Changing a minibinder against a cupin domain protein

The target is an (S)-ureidoglycine aminohydrolase cupin domain-containing protein from Pseudomonadota, possibly just one domain of it, with this sequence: MVSLDSFKDLAGIKMGAFKPKPTTLTEGQEESAQTLWSSPDGLTNIGVWECTPGRFTADRTSAGEYCHIIKGRATVRNEDGSTPREIGPGDLLVLPQGWKGEWEIHEHMRKLYVISPSS

The starting design is a helical minibinder of 71 residues: SRKNLRRIYDYVEWVIEEGNNELQKSDEIVQLLNRFGFKDLAEELKKISSVEGKKKAVKKILEIFKEKLKQ

Computed backbone of the complex, before any changes:
């Protein structure tokens, strides 16, 4: 028997405690994440994430990420500052495996993420 | 600085507690280690490709930084 998982009302999921964003460049920036699903081998993880306004660095060397923005606004750019992307509610952002860069959160953000190595 | 040691320790502890996204979270730990001057530890963690190996290395890093904070 194959069990199916479904998750309703992504915008309404309760988040855990907010904690300092470890890679923040903005004093006081916080994040929270709630994992919804993990594959049996642990390689694919799906969840919701929130972050307060500010800038932080990110690294996706080992696994790519698909981001569906539920609320808030941000600018995301490559490590060298190139290819800035403005993202907001309803948008999809793809961070390929190997990516390094910076997020600037303009408005308190919630996103659905899918993180998985793509080989 | 002790502020940087605490920042690494707190995040590593959180990663262990969460027990998911080990590959992605290990990349952030590598980034912090490099940023705060712990390049040898960063390279050792970066080289590990398996989820289980990452989990073991992260636990060792927690103990290393726990000891550094005692000094």
């Amino acid at each position: 028997m194959v069990s199916l998982d479904s998750f309703k009302d992504l915008a309404g999921i309760k988040m855990g405690a907010f904690k300092p964003k470890p890679t923040t460049l903005t004093e006081g920036q916080e994040e929270s994440a709630q994992t919804l699903w993990s594959s049996p081998d642990g390689l694919t993880n799906i969840g919701v994430w929130e972050c307060t306004p500010g800038r932080f660095t990110a690294d996706r060397t080992s696994a790519g990420e698909y981001c569906h923005i539920i609320k808030g606004r941000a600018t995301v750019r490559n490590e060298d500052g190139s290819t800035p992307r403005e993202i907001g509610p309803g948008d999809l952002l793809v961070l390929p495996q190997g990516w390094k860069g910076e997020w600037e959160i303009h408005e308190h953000m919630r996103k659905l993420y899918v993180i998985s190595p793509s080989s | 600085s002790r502020k940087n040691l605490r920042r690494i320790y707190d995040y590593v502890e959180w990663v262990i507690e969460e027990g998911n996204n080990e590959l992605q979270k290990s990349d952030e730990i590598v980034q912090l280690l490099n940023r705060f001057g712990f390049k040898d530890l960063a390279e050792e963690l970066k080289k590990i490709s398996s989820v289980e190996g990452k989990k073991k290395a992260v636990k060792k890093i927690l103990e290393i930084f726990k000891e550094k904070l005692k000094q």

The site combines strands and loops of the target. The binder's first helix lies along the target loop from K19 to T24, and the binder loop that follows reaches target T35 and N45. The second helix meets target K21 to T23, the stretch from T57 to S62, and I115. All the complexes here are modeled, and every outcome is a prediction drawn from them rather than a measurement. Each variant is built on the best design so far and compared with it, and the changes are always in the binder.

We begin with D27→E, which scores far below the starting design. In the second helix, binder D27 hydrogen-bonds to the backbone of target T61 and S62 and to the S62 side chain, despite the nearby negative charge of target D59. Glutamate keeps the charge but adds a carbon, and the binder can no longer be placed with confidence. The extra length may spoil a close fit to this loop.

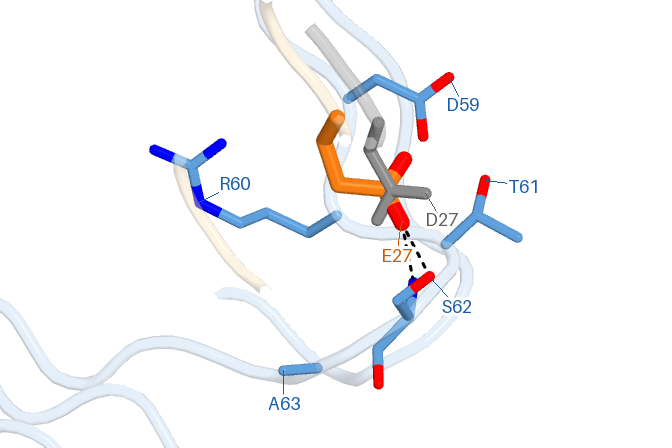
Binder D27→E is shown with the old side chain in gray, the new one in orange and target residues D59 to A63 in blue. The close-ups each come from a single predicted structure, whose polar contacts are dashed; the discussion ignores those that don't recur across predictions.

V51→I, in the fourth helix, comes out ahead in the prediction. Valine only grazes target L43, whereas isoleucine packs against it. A slightly larger hydrophobic side chain plausibly closes a gap beside the leucine. This change is carried forward.

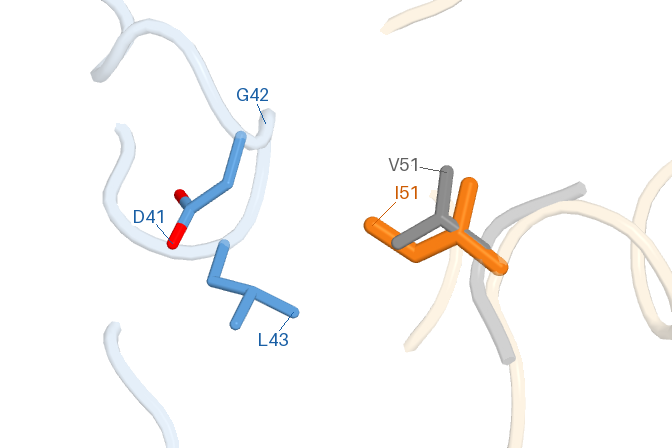
Binder V51→I sits beside target D41, G42 and L43.

Q24→M with Q31→A gives a much poorer predicted binder. Both positions are in the second helix, where Q24 rests against target R60 and I115, and Q31 lies along target T57 to D59, hydrogen-bonding to T57 and the A58 backbone. The variant has no reliable pose. Alanine cannot make those bonds, but either change could be responsible.

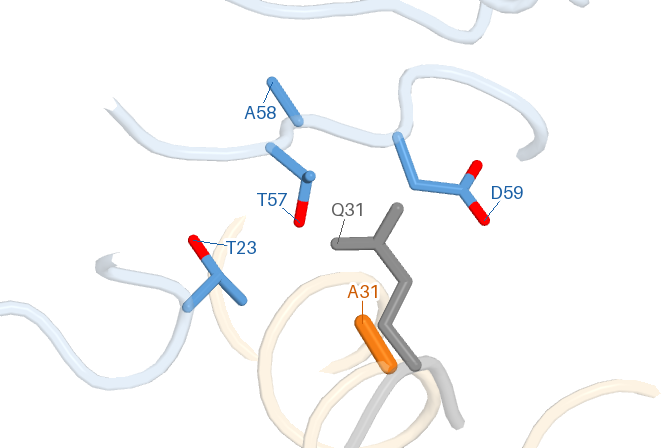
Binder Q31→A appears with target T23, T57, A58 and D59.

Pairing W14→R with Q24→I is predicted to weaken binding greatly. W14, in the binder's first helix, lies against target K19, while Q24 meets target R60 and I115. Arginine brings a positive charge toward a lysine, and isoleucine replaces a flexible polar side chain with a branched hydrophobic one. With no dependable model of the new complex, we cannot say which matters.

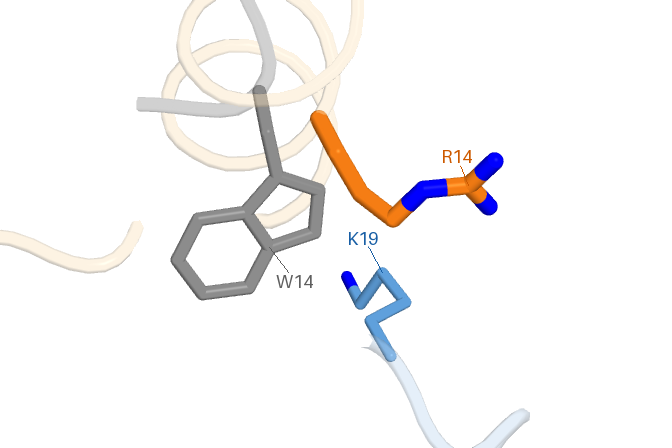
Binder W14→R is drawn next to target K19.

L23→Q, in the second helix, scores below the best design so far. Leucine makes only glancing contact with target L43, S62 and P117, and glutamine settles against S62. Closer contact is therefore not enough. The leucine's hydrophobic character may be useful here, though the contacts do not settle the matter.

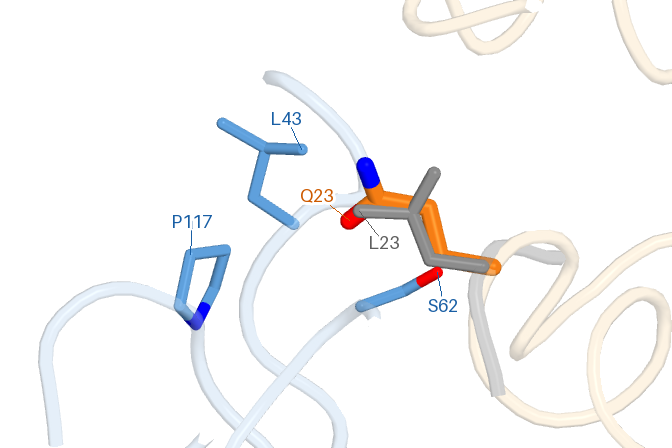
Binder L23→Q is seen among target L43, S62 and P117.

With D27→L, the design falls far behind in the prediction. Leucine removes the negative charge beside target D59, but it cannot reproduce the aspartate's hydrogen bonds to target T61 and S62, and no convincing pose emerges. Those bonds appear to be worth more than relief from the repulsion.

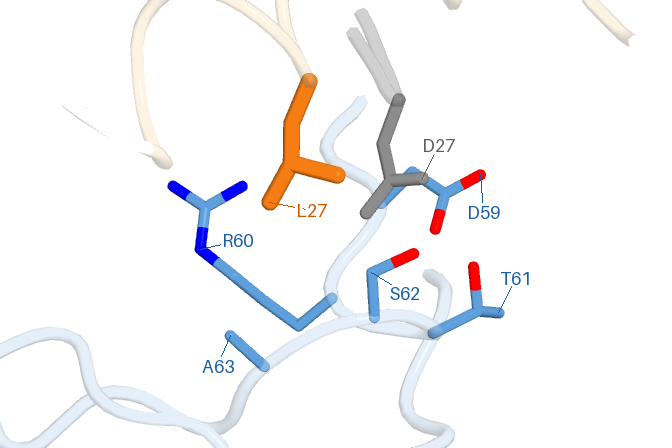
Binder D27→L faces the target stretch from D59 to A63.

K68→L, near the end of the fourth helix, makes a better predicted binder. Neither lysine nor leucine keeps a steady contact with the target, and elsewhere binder Q31 loses its hydrogen bond to the backbone of target A58. The contacts do not explain the gain, although an effect on the binder's own helix is possible. L68 joins I51 in the best design so far.

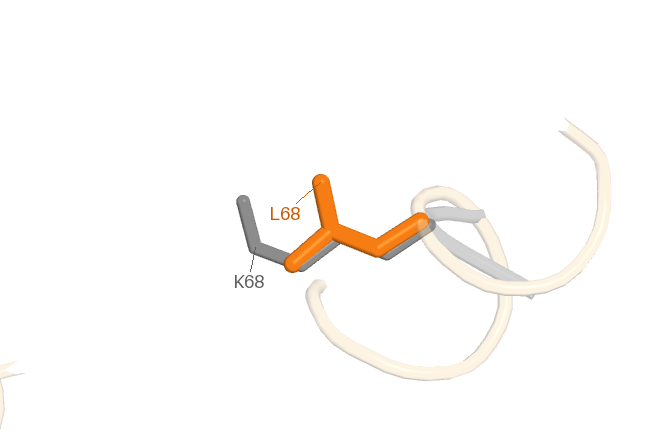
Binder K68→L is shown with no target residue near enough to draw.

N20→D and Q24→R together score far below that design. Binder N20, in the loop after the first helix, hydrogen-bonds to target T35, and binder Q24 packs against target R60 and I115. The variant's placement is uncertain. Arginine might be repelled by R60, and aspartate gives up the amide's ability to donate a hydrogen bond, but the effects cannot be separated.

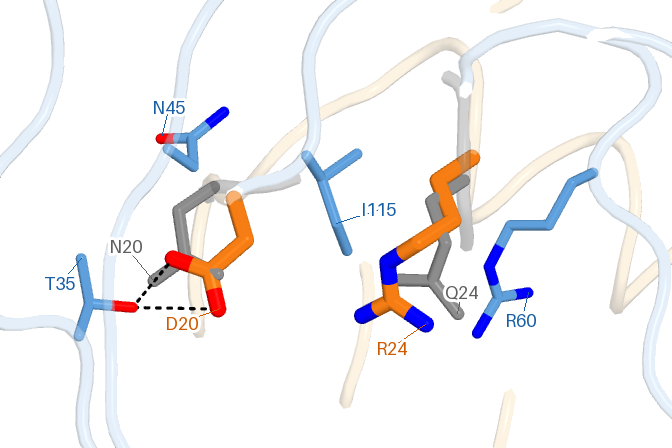
Binder N20→D and Q24→R appear with target T35, N45, R60 and I115.

The combination of N21→F and Q31→E comes out behind in the prediction. Binder loop residue N21 packs against target N45, whereas phenylalanine merely brushes target G42. Glutamate at binder position 31 keeps the hydrogen bond to target T57 but trades contact with A58 and D59 for T23. Elsewhere, binder E22 picks up target T35 and N45, and binder L23 meets target L43, while binder N20 and I51 lose their contacts. This suggests a shifted interface whose new contacts do not repay the old.

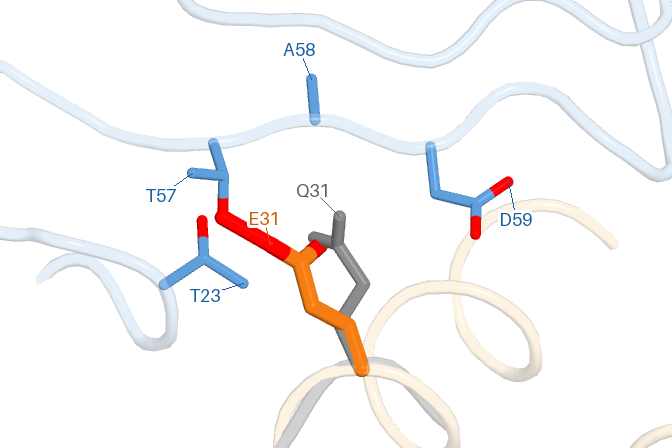
Binder Q31→E is drawn against target T23 and T57 to D59.

W14→Y with I51→V leaves predicted binding about the same. Tyrosine lies against target K19 as tryptophan does, while the return to valine loosens the packing on target G42 and L43. Binder N20, N21 and L23 gain contacts with target T35, N45 and P117, respectively. Those gains, or the tyrosine itself, may offset the smaller valine. Neither change is kept.

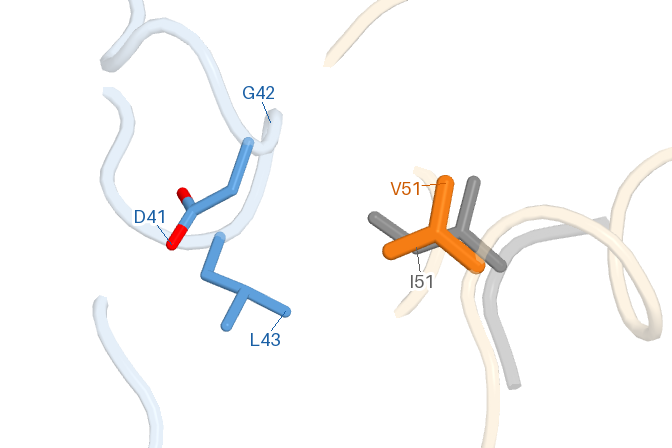
Binder I51→V lies next to target D41, G42 and L43.

On its own, Q31→E is predicted to weaken binding sharply. Again the hydrogen bond to target T57 survives, and the side chain leaves target A58 and D59 for T23. Binder N20 also loses its bond to target T35, and binder I51 its packing on target G42. Repulsion between the new carboxylate and D59 is a likely cause. The loss is larger than when N21→F accompanies it, so the rearrangement in that variant may soften the penalty.

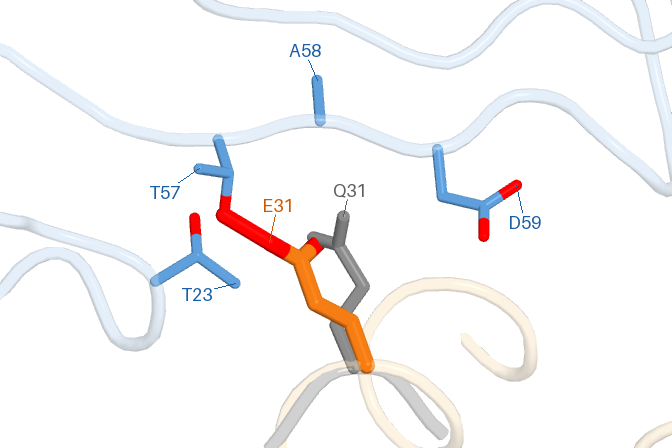
Binder Q31→E is shown near target T23, T57, A58 and D59.

D27→N scores far below the best design so far. Asparagine is nearly the size of aspartate and carries no charge to clash with target D59, yet the binder finds no trustworthy pose. Backbone NH groups and serine hydroxyls are good partners for a carboxylate, which may be why aspartate suits target T61 and S62. Taken with glutamate and leucine, this suggests that the position needs both the charge and the short reach.

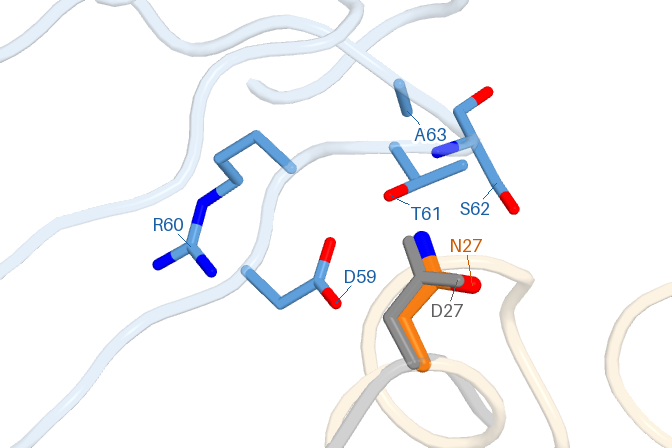
Binder D27→N is laid onto the earlier design's pose beside target D59 to A63.

E63→K, in the fourth helix, comes out about level in the prediction. Neither side chain has a lasting contact with the target, which probably explains why a full charge reversal matters so little. The binder retains E63.

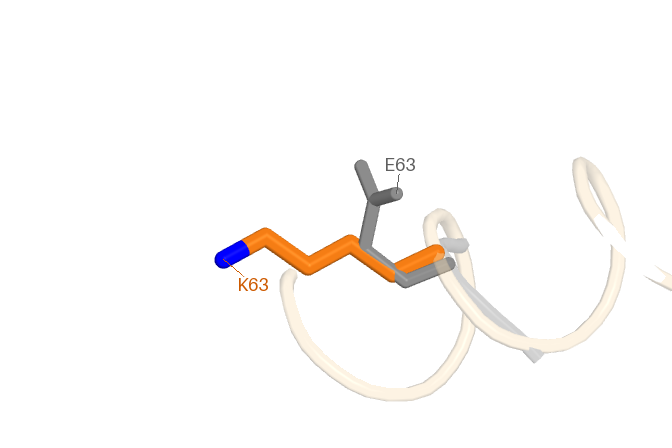
Binder E63→K appears without target residues, as none is close enough to draw.

K54→H, also in the fourth helix, yields a much poorer predicted binder. Lysine only skims target S62, and histidine has no steady target contact. Binder Q24 also loses its packing on target R60, and binder D27 its bond to the backbone of target T61. Binder K46 is no longer close to the like charge of target K100, but that evidently does not compensate. K54 may help hold the second helix's side chains in position.

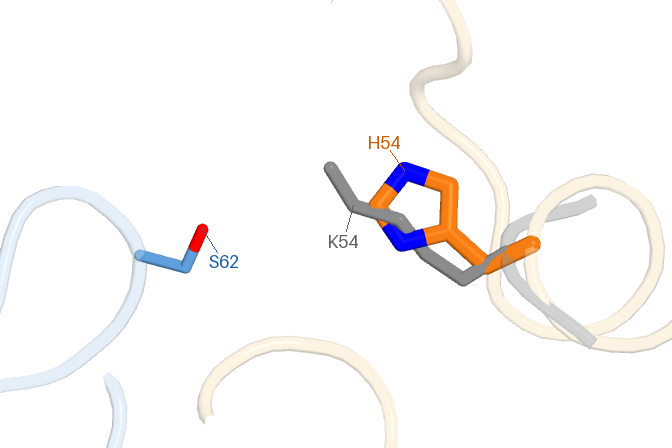
Binder K54→H is seen with target S62.

K54→Y comes out far behind in the prediction. Tyrosine gives up the light contact with target S62, and binder Q24 again leaves target R60. Binder E22 takes over target T35 and N45 from binder N20 and N21, while binder L23 gains target L43. Both ring-shaped replacements disturb contacts elsewhere, which suggests a supporting role for the lysine's positive charge or flexibility.

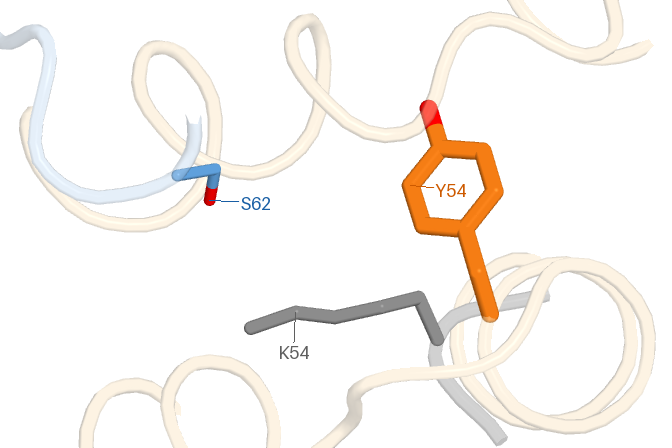
Binder K54→Y is drawn beside target S62.

W14→R combined with K47→G is predicted to strengthen binding. Arginine preserves the tryptophan's packing against target K19 and adds a hydrogen bond to the backbone of target P20 and a salt bridge to target E31. Its long stem can pack while its charged tip reaches polar partners. Position 47, in the binder's third helix, has no steady target contact before or after. The contacts point to arginine, but neither change is tested alone, so the credit belongs to the pair, and both are carried forward. The result also hints that Q24→I is the trouble in the earlier variant containing W14→R.

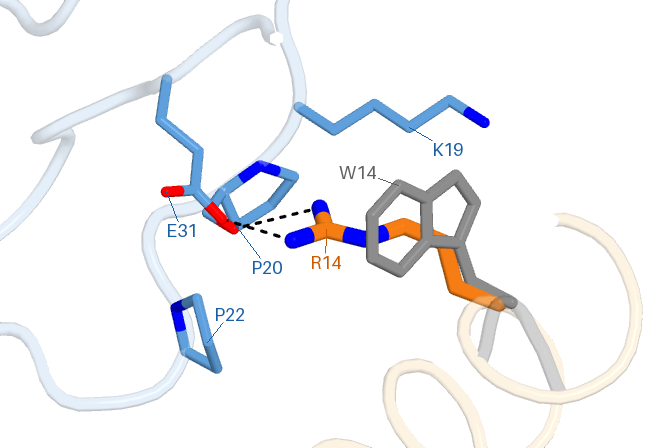
Binder W14→R appears among target K19, P20, P22 and E31.

N20→H with Q31→E scores far below this new best design so far. Histidine rests against target T35 without the asparagine's hydrogen bond. Glutamate keeps only the contact with target T23, losing the bond to T57 and the packing along T57 to D59. This fits repulsion by D59 once more, although the histidine may add to the loss.

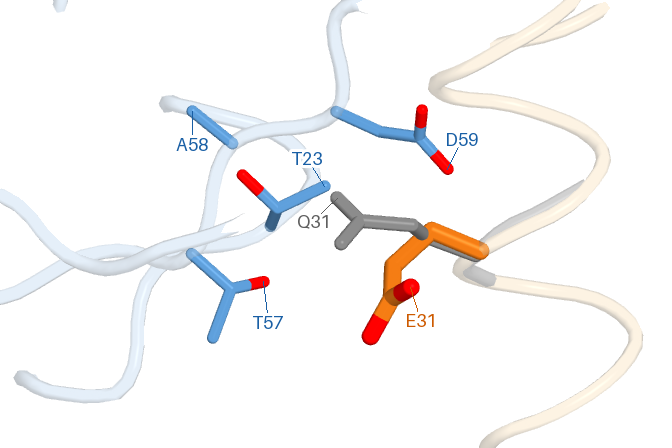
Binder Q31→E is pictured with target T23 and T57 to D59.

Changing L32→E and R35→M, both in the second helix, gives a far poorer predicted binder. Binder L32 packs against target P22, while binder R35 lies on target T23 and hydrogen-bonds to T57 and the backbone of T23 and T24. The variant cannot be positioned reliably. A charge in place of a hydrophobic contact could be costly, as could losing the arginine's hydrogen-bond donors, and their shares are unknown.

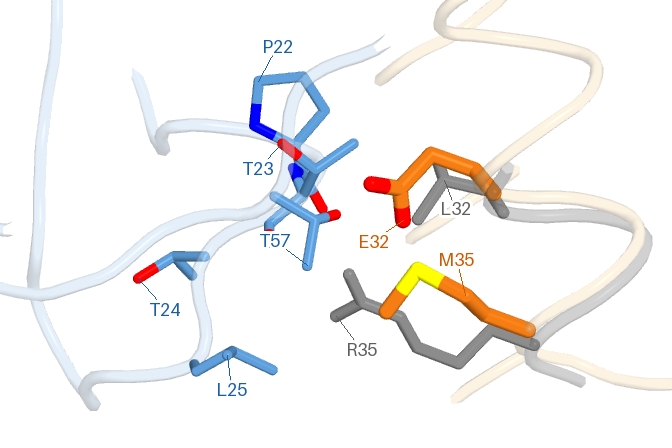
Binder L32→E and R35→M are laid onto the earlier design's pose near target P22 to L25 and T57.

Q24→N with D27→E falls far behind in the prediction. The shorter asparagine loses target R60 and scarcely reaches I115. This time the complex does have a pose, in which glutamate keeps the hydrogen bonds to target S62 but misses the T61 backbone. Binder N20 and N21 also lose contacts with target T35 and N45. Side-chain length seems to matter even when the chemistry is conserved, though D27→E alone is already very costly, so the asparagine's part is unclear.

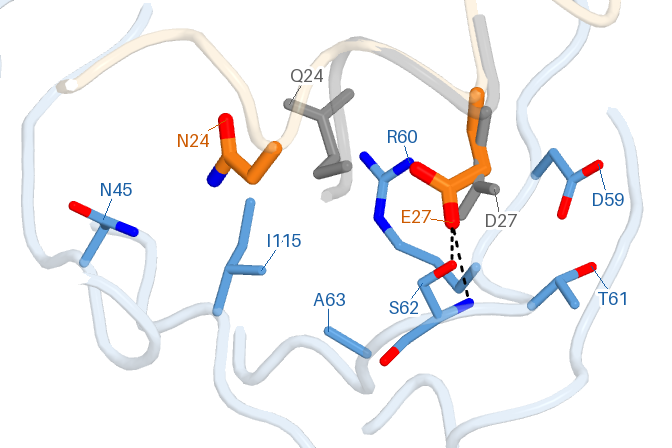
Binder Q24→N and D27→E are shown with target N45, D59 to A63 and I115.

The best design overall carries W14→R, K47→G, V51→I and K68→L. It scores far above the starting design, its interface is predicted with confidence, and its sequence is: SRKNLRRIYDYVERVIEEGNNELQKSDEIVQLLNRFGFKDLAEELKGISSIEGKKKAVKKILEIFKELLKQ

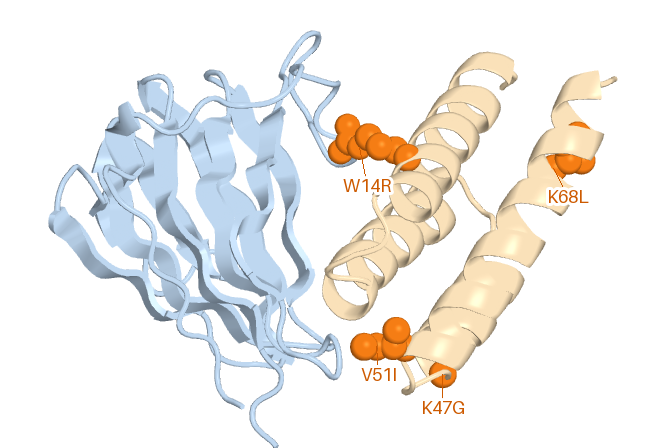
The whole final complex is shown with the target in pale blue, the binder in pale orange and the side chains that differ from the start as orange spheres.

So what does this target want from a binder? The predictions favor a closely fitted, largely polar second helix. Binder position 27 needs a short carboxylate for the target's T61 and S62 loop, and position 31 a neutral glutamine along target T57 to D59. Glutamine at 24, leucine at 32 and arginine at 35 complete that face, and the asparagines at 20 and 21 reach target T35 and N45, although the evidence for these comes only from paired changes. Binder R7, Y11 and E28 also engage the target loop from K21 to T24, but are untested.

Around that core, the predictions favor isoleucine at binder position 51 against target L43, lysine at 54, leucine over glutamine at 23, and arginine at 14 reaching target E31, at least alongside glycine at 47. Leucine at 68 is favored for reasons the interface does not reveal. They argue against lengthening or neutralizing binder D27, placing an acid at 31 beside target D59, and swapping binder K54 for a ring just because it hardly contacts the target.